Antibody swaps against a Weissella universal stress protein

Target, the universal stress protein from Weissella: MVEAKHFKHVLAAVDDSELGQLALVNAIHQAQEDGSKLTILSVFEADQMNVFDYFSKEKNAAAREDVEQALERYRQVAVDAGVPNIETLLSEGEPGEVIVKDVIPSINPDMVVIGSHSQKGAEKYFGSQSSYVANNAPITVMIVR

Starting antibody Fv, numbered sequentially along each chain: VH: QVQLQESGPGLVKPSETLSLTCTVSGFSIKLYELHWVRQAPGKGLEWLGVIQHGGKTEYNTPFTSRLTISVDTSKNQFSLKLSSVTAADTAVYYCARTNLSSIAHWGQGTLVTVSS VL: EIVLTQSPDFQSVTPKEKVTITCRASQSIYRALHWYQQKPDQSPKLLIKHAKTLASGIPSRFSGSGSGTDFTLTINSLEAEDAATYYCQQDYKWPETFGQGTKLEIK

A model of the two together, with the target as the first chain:
């Protein structure tokens, strides 16, 4: 008998775009159903600047606070929904590559939820990046549309 | 579980090099900035330095000539070396991580005594 | 480098009272100021980030305020477990620095 997989650790790629928020709420739904840990990830473009240098410099303190507040808002949505174990994470690079090569091996999720497109920044990359994640991730991938 | 644990000799002789390793679990050091902070007995916290995920280091001014922070990604460890130590370097040494800012995850700390 | 000066260095306090600790930066650091609690023989614990934002798991009796050079940590209705040393820290600019600490004891 084949049984439905229960996910222990859900990774969601999230930003303020409509599809990024849809990824968040679907990942929360999955984590609620399975009692999963939820990691909320935002990825910055590699060709813009090293994100830690960008946000740690004195003239970028406001932008650094804004990104942390956005991640906290996403976390709070998950808290309000009753997800018991939540982490937030910011990474820098090409979204699909970062997810597959760096984040998944590092935190070992068994599901990743991503939007088919992103509308933030150089946003068109996420469309092609969702295909990359689907083809290359060794775990269950949910692409929200 | 995110964990950081300092290890190394608890006693170091003056003029020698203090060497500590931070072993981490529950995360990959590649994704984070990794800090060393110390606290002399009865004193306040003193930031020593950081190694960023690209390998770039920043050191507190008094330590620029004596301090080396390095990373071994294959062992998921990072280290501190402080050369030419004196009794003034006696302290509890903490390793810690950040992703963006503020230090939410700290090791337990390890006391290093500099004495003959 | 940016010097953080806390006030007071030490305060003996009564449970249920409001406690205020200040941190003054030697130059403007916007809101890149964080507060930590440290109990004897323990690692520091993050309380407040970015001057005002409560860290995860921290009771709502803790709050922070300020921007620029003048920052305040407030404990509303002090509890016995709040006896500790409190540090402010800036990460606006390298090198990062801590204030000298404020020790709170229970009367």
């Amino acid at each position: 008998m084949v049984e439905a997989k229960h996910f222990k650790h859900v990774l969601a790629a999230v930003d303020d775009s409509e599809l990024g928020q849809l990824a968040l709420v679907n990942a929360i739904h999955q984590a609620q159903e399975d009692g999963s840990k939820l990691t909320i990830l935002s990825v910055f473009e590699a060709d813009q600047m090293n994100v830690f240098d960008y946000f740690s410099k004195e003239k970028n303190a406001a932008a650094r606070e804004d990104v942390e507040q956005a991640l906290e808002r996403y976390r709070q949505v998950a808290v309000d929904a009753g997800v018991p174990n939540i982490e937030t994470l910011l990474s820098e690079g090409e979204p699909g590559e970062v997810i597959v090569k760096d984040v998944i091996p590092s935190i070992n999720p068994d599901m990743v939820v991503i939007g088919s497109h992103s509308q933030k920044g150089a946003e068109k990359y996420f469309g092609s990046q969702s295909s990359y994640v689907a083809n290359n991730a060794p775990i269950t991938v949910m692409i929200v549309r | 579980q995110v964990q950081l644990q300092e290890s190394g000799p608890g006693l170091v002789k003056p003029s020698e090099t203090l060497s500590l390793t931070c072993t981490v679990s529950g995360f990959s050091i590649k994704l984070y900035e990794l800090h060393w902070v110390r606290q002399a007995p009865g004193k306040g916290l003193e930031w020593l330095g950081v190694i960023q995920h690209g390998g770039k280091t920043e050191y507190n001014t008094p330590f620029t000539s004596r301090l080396t922070i390095s990373v071994d990604t294959s062992k998921n460890q990072f280290s501190l070396k402080l050369s030419s130590v004196t009794a003034a370097d006696t302290a509890v040494y903490y390793c810690a991580r950040t992703n963006l800012s503020s230090i939410a995850h700290w090791g337990q700390g390890t006391l290093v005594t500099v004495s003959s | 480098e940016i010097v953080l000066t806390q006030s007071p260095d030490f305060q003996s306090v009564t449970p249920k009272e409001k406690v205020t600790i200040t941190c003054r930066a030697s130059q403007s650091i916007y809101r890149a100021l964080h507060w930590y609690q440290q109990k004897p023989d323990q690692s520091p614990k993050l309380l407040i980030k970015h001057a005002k934002t409560l860290a995860s798991g921290i009771p709502s009796r803790f709050s922070g305020s300020g921007s620029g050079t003048d920052f305040t940590l407030t404990i509303n209705s002090l509890e016995a477990e709040d006896a500790a040393t409190y540090y402010c820290q800036q990460d606006y600019k390298w090198p990062e620095t801590f204030g000298q600490g404020t020790k709170l004891e229970i009367k």

Every structure and binding outcome here comes from computation, not experiment.

1. Problem: What does heavy-chain L31G/L100Y do to the starting design? Solution: The predicted effect is negative. In CDR-H1, glycine gives up Leu31's packing against target Leu89 and Ser106. In CDR-H3, Tyr100 keeps target Leu90, leaves Glu68, reaches Ser91 and hydrogen-bonds to Glu92. The lost packing may outweigh these gains, and the starting design remains the incumbent.

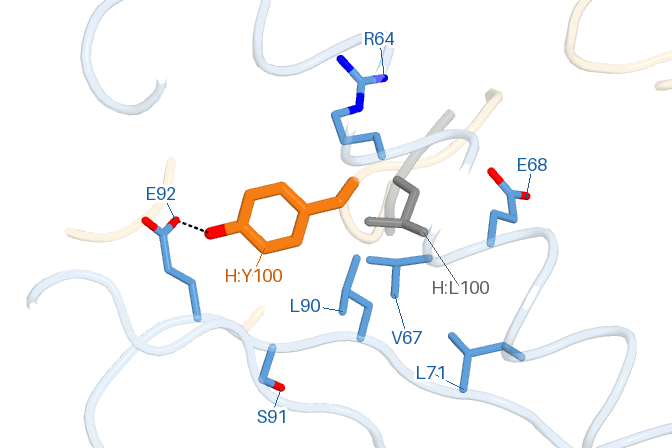
Heavy-chain L100Y near target Glu68, Leu90, Ser91 and Glu92, with the old side chain gray, the new one orange and target residues blue. These views use one predicted model apiece and draw its polar contacts as dashes; a bond that most other predictions lack is treated as absent in the text.

2. Problem: How does heavy-chain S102A/light-chain A32S fare? Solution: It is computed to be favorable and becomes the incumbent. Heavy-chain position 102 makes no lasting contact either way, while light-chain Ser32 now grazes target Ala61. The antibody shifts, bringing heavy-chain Leu31 against target Asp102 and Val103 but shedding some contacts with Glu65 and Glu68. The benefit may come from this repositioning, with neither swap separately responsible as far as one can tell.

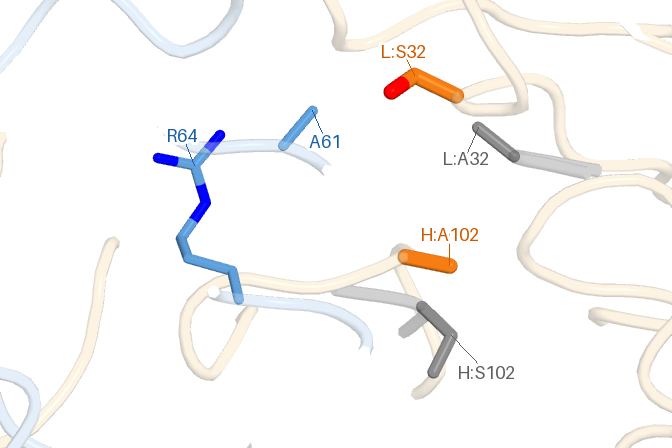
Light-chain A32S/heavy-chain S102A with target Ala61 and Arg64.

3. Problem: What follows from heavy-chain Q52S/G54S in CDR-H2? Solution: The pair is expected to help, and joins the previous swaps in the incumbent. Neither position holds the target before or after, but light-chain Trp94 gains aromatic packing against target Phe55. An indirect effect on loop shape is plausible.

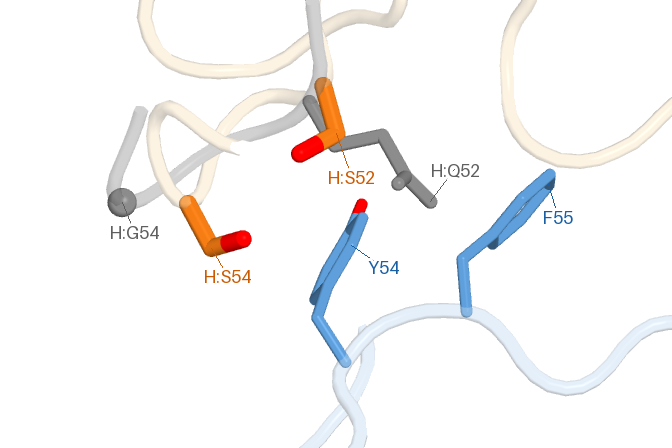
Heavy-chain Q52S/G54S with target Tyr54 and Phe55.

4. Problem: Does heavy-chain K30H/E33D in CDR-H1 help or hurt? Solution: It is expected to hurt badly. His30 hydrogen-bonds to target Ser106, which lysine only brushed, and Asp33 meets target Phe52 where glutamate skimmed Tyr54. However, the antibody moves and loses packing on target Val103, Ser91 and Glu58. New polar contacts from CDR-L3 apparently cannot compensate.

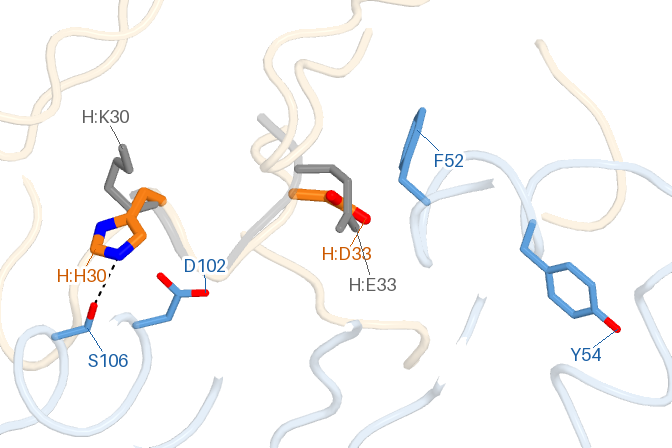
Heavy-chain K30H/E33D with target Phe52, Tyr54, Asp102 and Ser106.

5. Problem: What is the effect of heavy-chain Y32M/H53K? Solution: The predicted effect is strongly negative. Met32 fails to replace the tyrosine ring against target Leu89, and Lys53, succeeding an unengaged histidine, only grazes target Ser91 and Glu92. The binding geometry changes too, costing packing on target Phe55 and Ser91 and a salt bridge to Lys57. The ring may help seat CDR-H1 on the target strand.

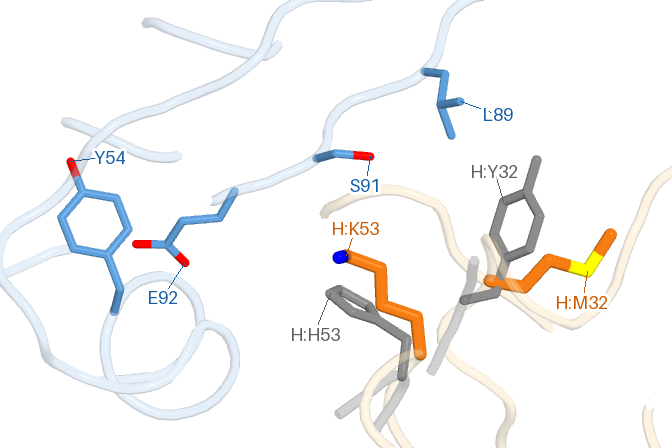
Heavy-chain H53K/Y32M with target Tyr54, Leu89, Ser91 and Glu92.

6. Problem: How does heavy-chain K30N/light-chain K49R compare with the incumbent? Solution: This variant is computed to be unfavorable. Heavy-chain Asn30 gains a hydrogen bond to target Ser106, but light-chain Arg49 loses the framework lysine's packing and salt bridge with target Glu68. Since the charge is retained, side-chain shape probably matters here.

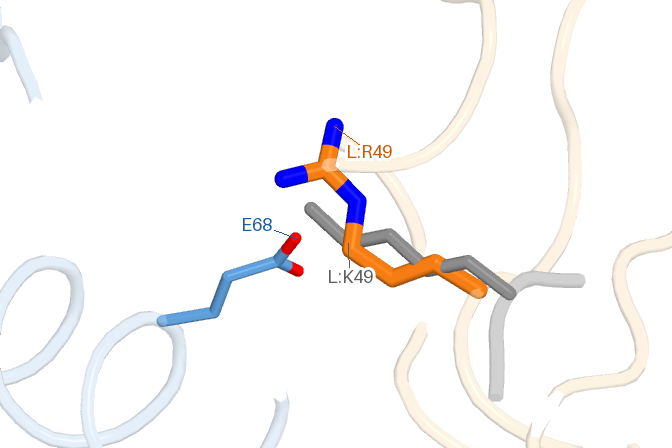
Light-chain K49R with target Glu68.

7. Problem: What happens with heavy-chain L31Q/S54T? Solution: It is computed to be highly unfavorable. No reliable binding arrangement emerges, so new contacts cannot be read. In the incumbent, Leu31 rests against target Leu89, Asp102, Val103 and Ser106, while Ser54 has no steady partner. A polar amide on that partly hydrophobic patch is the likelier cause, though it is not isolated.

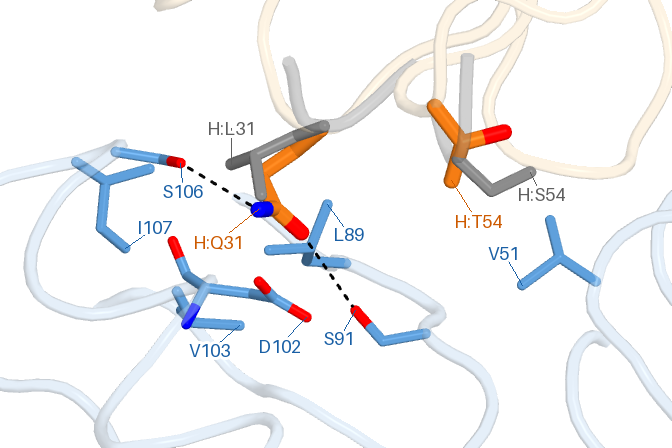
Heavy-chain L31Q/S54T with target Leu89, Asp102, Val103 and Ser106.

8. Problem: What does light-chain R31N/K49N do? Solution: The predicted effect is sharply negative, and the antibody cannot be placed with confidence. The swaps remove Arg31's salt bridge to target Glu65 and Lys49's to target Glu68. Short, neutral asparagines presumably suit this acidic helix face poorly.

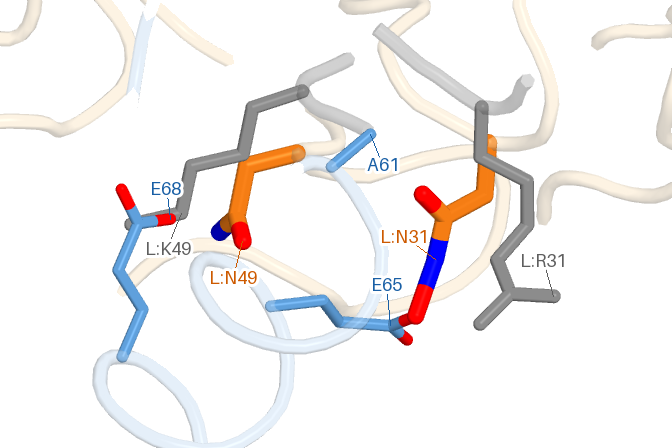
Light-chain R31N/K49N with target Ala61, Glu65 and Glu68.

9. Problem: How does heavy-chain K56H/light-chain H50R turn out? Solution: It is expected to hurt considerably. Heavy-chain His56 loses lysine's salt bridge to target Asp53. Light-chain Arg50 pairs with target Glu65, but lacks histidine's hydrogen bond to Glu68 and approaches the like-charged target Arg64. The complex rearranges, gaining salt bridges elsewhere while losing heavy-chain contacts with target Leu89, Ser91 and Glu68. Repulsion and lost anchoring may both contribute.

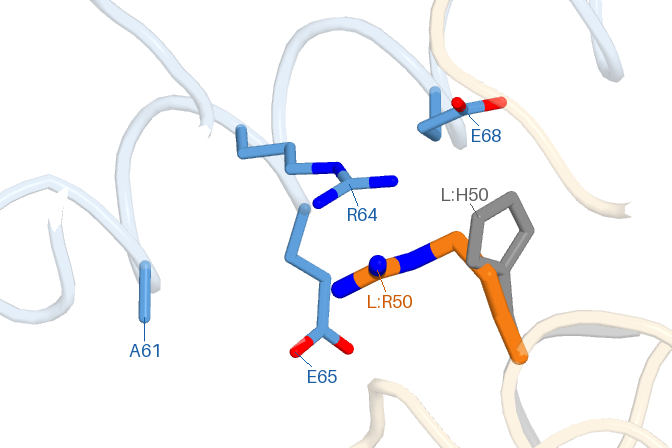
Light-chain H50R with target Arg64, Glu65 and Glu68, the old binder superimposed on the new pose.

10. Problem: What comes of light-chain S32G/D91S? Solution: The pair is computed to be very unfavorable. Gly32 drops serine's slight contact with target Ala61, while Ser91 makes a backbone hydrogen bond to target Lys57, which aspartate only skimmed. The cost probably lies in the accompanying shift: light-chain Tyr92 loses its backbone hydrogen bond with target Glu58, and light-chain Trp94 leaves target Phe55.

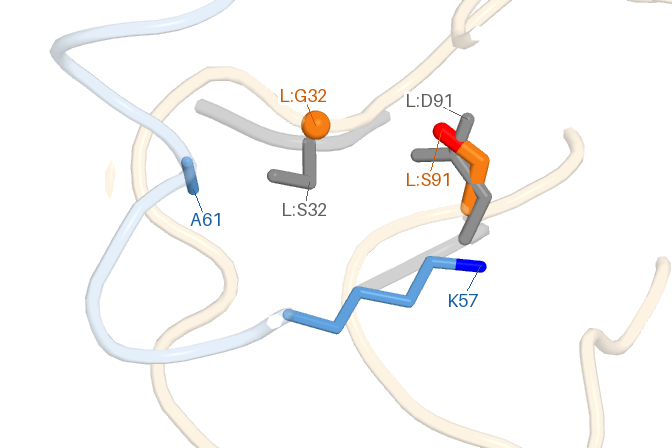
Light-chain D91S/S32G with target Lys57 and Ala61.

11. Problem: Does heavy-chain S54W/light-chain Y30R help or hurt? Solution: It is expected to hurt. Heavy-chain Trp54 adds packing on target Glu92, and light-chain Arg30 adds a salt bridge to target Glu65. Yet tyrosine's contact with target Ala61 disappears, as does light-chain His50's with Glu65. A flat ring may cover the target's helical alanines better than arginine does.

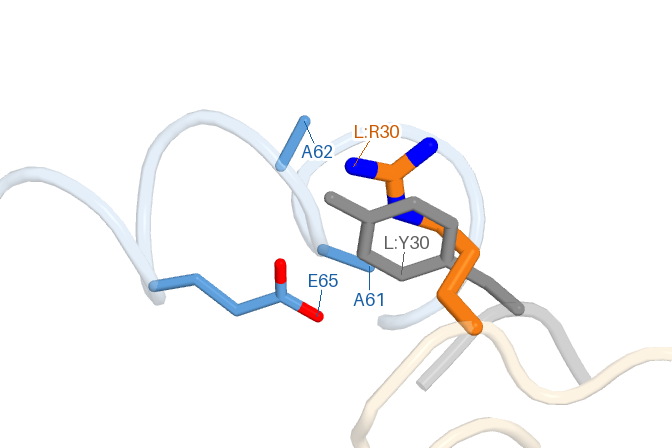
Light-chain Y30R with target Ala61, Ala62 and Glu65.

12. Problem: What results from light-chain S32G/H50Q? Solution: A large negative effect is predicted. Gln50 keeps histidine's hydrogen bond to target Glu68 but not its packing on Glu65, and Gly32 grazes target Glu65 instead of Ala61. Despite new contacts elsewhere, a shift pulls light-chain Tyr30 off target Ala61 and Ala62, and heavy-chain Leu100 off target Ser91, which may explain the decline.

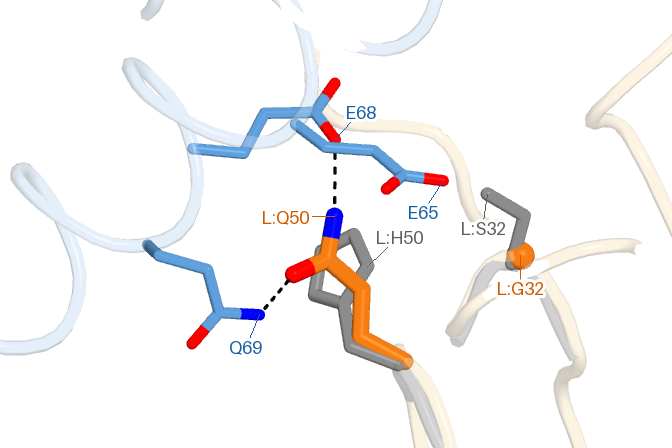
Light-chain H50Q/S32G with target Glu65, Glu68 and Gln69, the old binder superimposed on the new pose.

13. Problem: Where does heavy-chain H53K/light-chain Y30L stand? Solution: It is computed to be unfavorable. Heavy-chain Lys53 merely brushes the target strand, and light-chain Leu30 reduces tyrosine's packing on target Ala61 and Ala62 to a faint touch on Ala61. Although heavy-chain Leu100 gains target Arg64, losing the ring again seems costly.

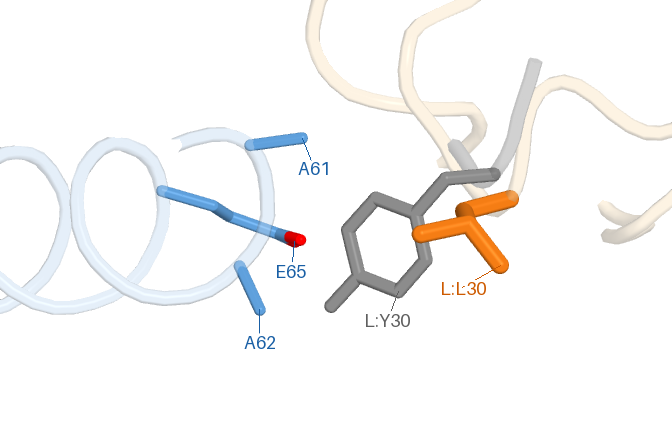
Light-chain Y30L with target Ala61, Ala62 and Glu65.

14. Problem: What about heavy-chain H53K/K56Y? Solution: These swaps are expected to hurt greatly. Lys53 hardly reaches target Ser91, and Tyr56 trades the salt bridge to target Asp53 for packing on Asp53 and Tyr54. Packing elsewhere on target Ser91 and Phe55 also goes. As in variant 9, this target loop appears to prefer a positive partner.

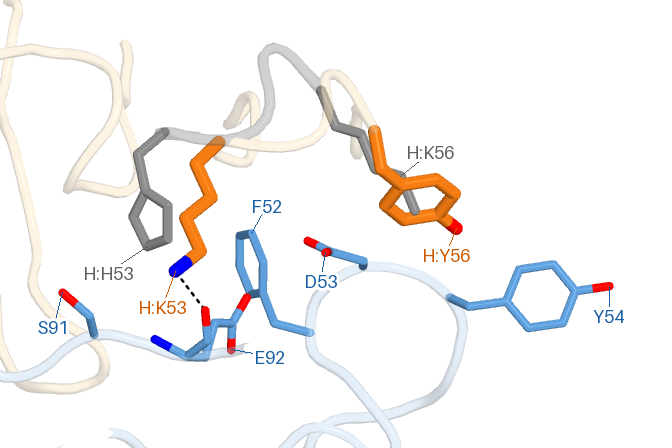
Heavy-chain K56Y/H53K with target Asp53, Tyr54 and Ser91.

15. Problem: How does heavy-chain E33D/E58K fare? Solution: The predicted effect is strongly negative. Asp33 loses a marginal contact with target Tyr54, while Lys58 packs against target Phe52 where the antibody's glutamate had no steady partner. These contacts do not explain so large a change.

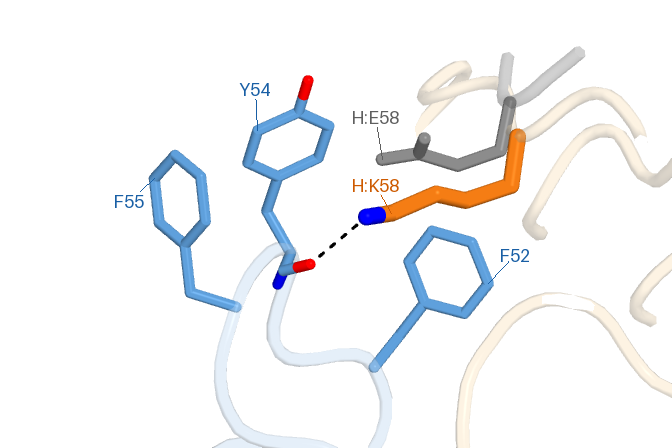
Heavy-chain E58K with target Phe52, Tyr54 and Phe55.

The best design is variant 3, carrying heavy-chain Q52S/G54S/S102A and light-chain A32S. Its interface is confidently modelled and computed to be far more favorable than the starting one.

Final sequence: VH: QVQLQESGPGLVKPSETLSLTCTVSGFSIKLYELHWVRQAPGKGLEWLGVISHSGKTEYNTPFTSRLTISVDTSKNQFSLKLSSVTAADTAVYYCARTNLSAIAHWGQGTLVTVSS VL: EIVLTQSPDFQSVTPKEKVTITCRASQSIYRSLHWYQQKPDQSPKLLIKHAKTLASGIPSRFSGSGSGTDFTLTINSLEAEDAATYYCQQDYKWPETFGQGTKLEIK

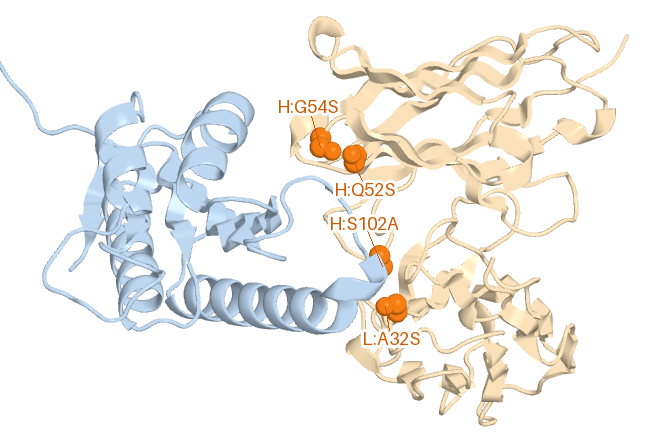
The whole final complex, with the target pale blue, the binder pale orange and side chains that differ from the start as orange spheres.

Because the swaps come in pairs, preferences at single positions are inferences. On the heavy-chain side, the predictions favor hydrophobic Leu31 and aromatic Tyr32 around target Leu89, with Asn99 hydrogen-bonding to the strand backbone and Leu100 lying along target Leu90 to Glu92. They also favor positive heavy-chain Lys56 opposite target Asp53.

Along the target helix, they favor light-chain Arg31, Lys49 and His50, plus the hydroxyl of heavy-chain Ser101, facing target Glu65 and Glu68. The rings of light-chain Tyr30, Tyr92 and Trp94 cover the target surface from Phe55 to Ala62, and light-chain Glu96 pairs with target Lys57.

The predicted gains come from small side chains, serine and alanine, at positions with little or no direct contact. The predictions argue against glycine or glutamine at heavy-chain position 31, removing the contacting rings or established salt bridges, placing positive charge beside target Arg64, and accepting a new contact at the expense of existing packing.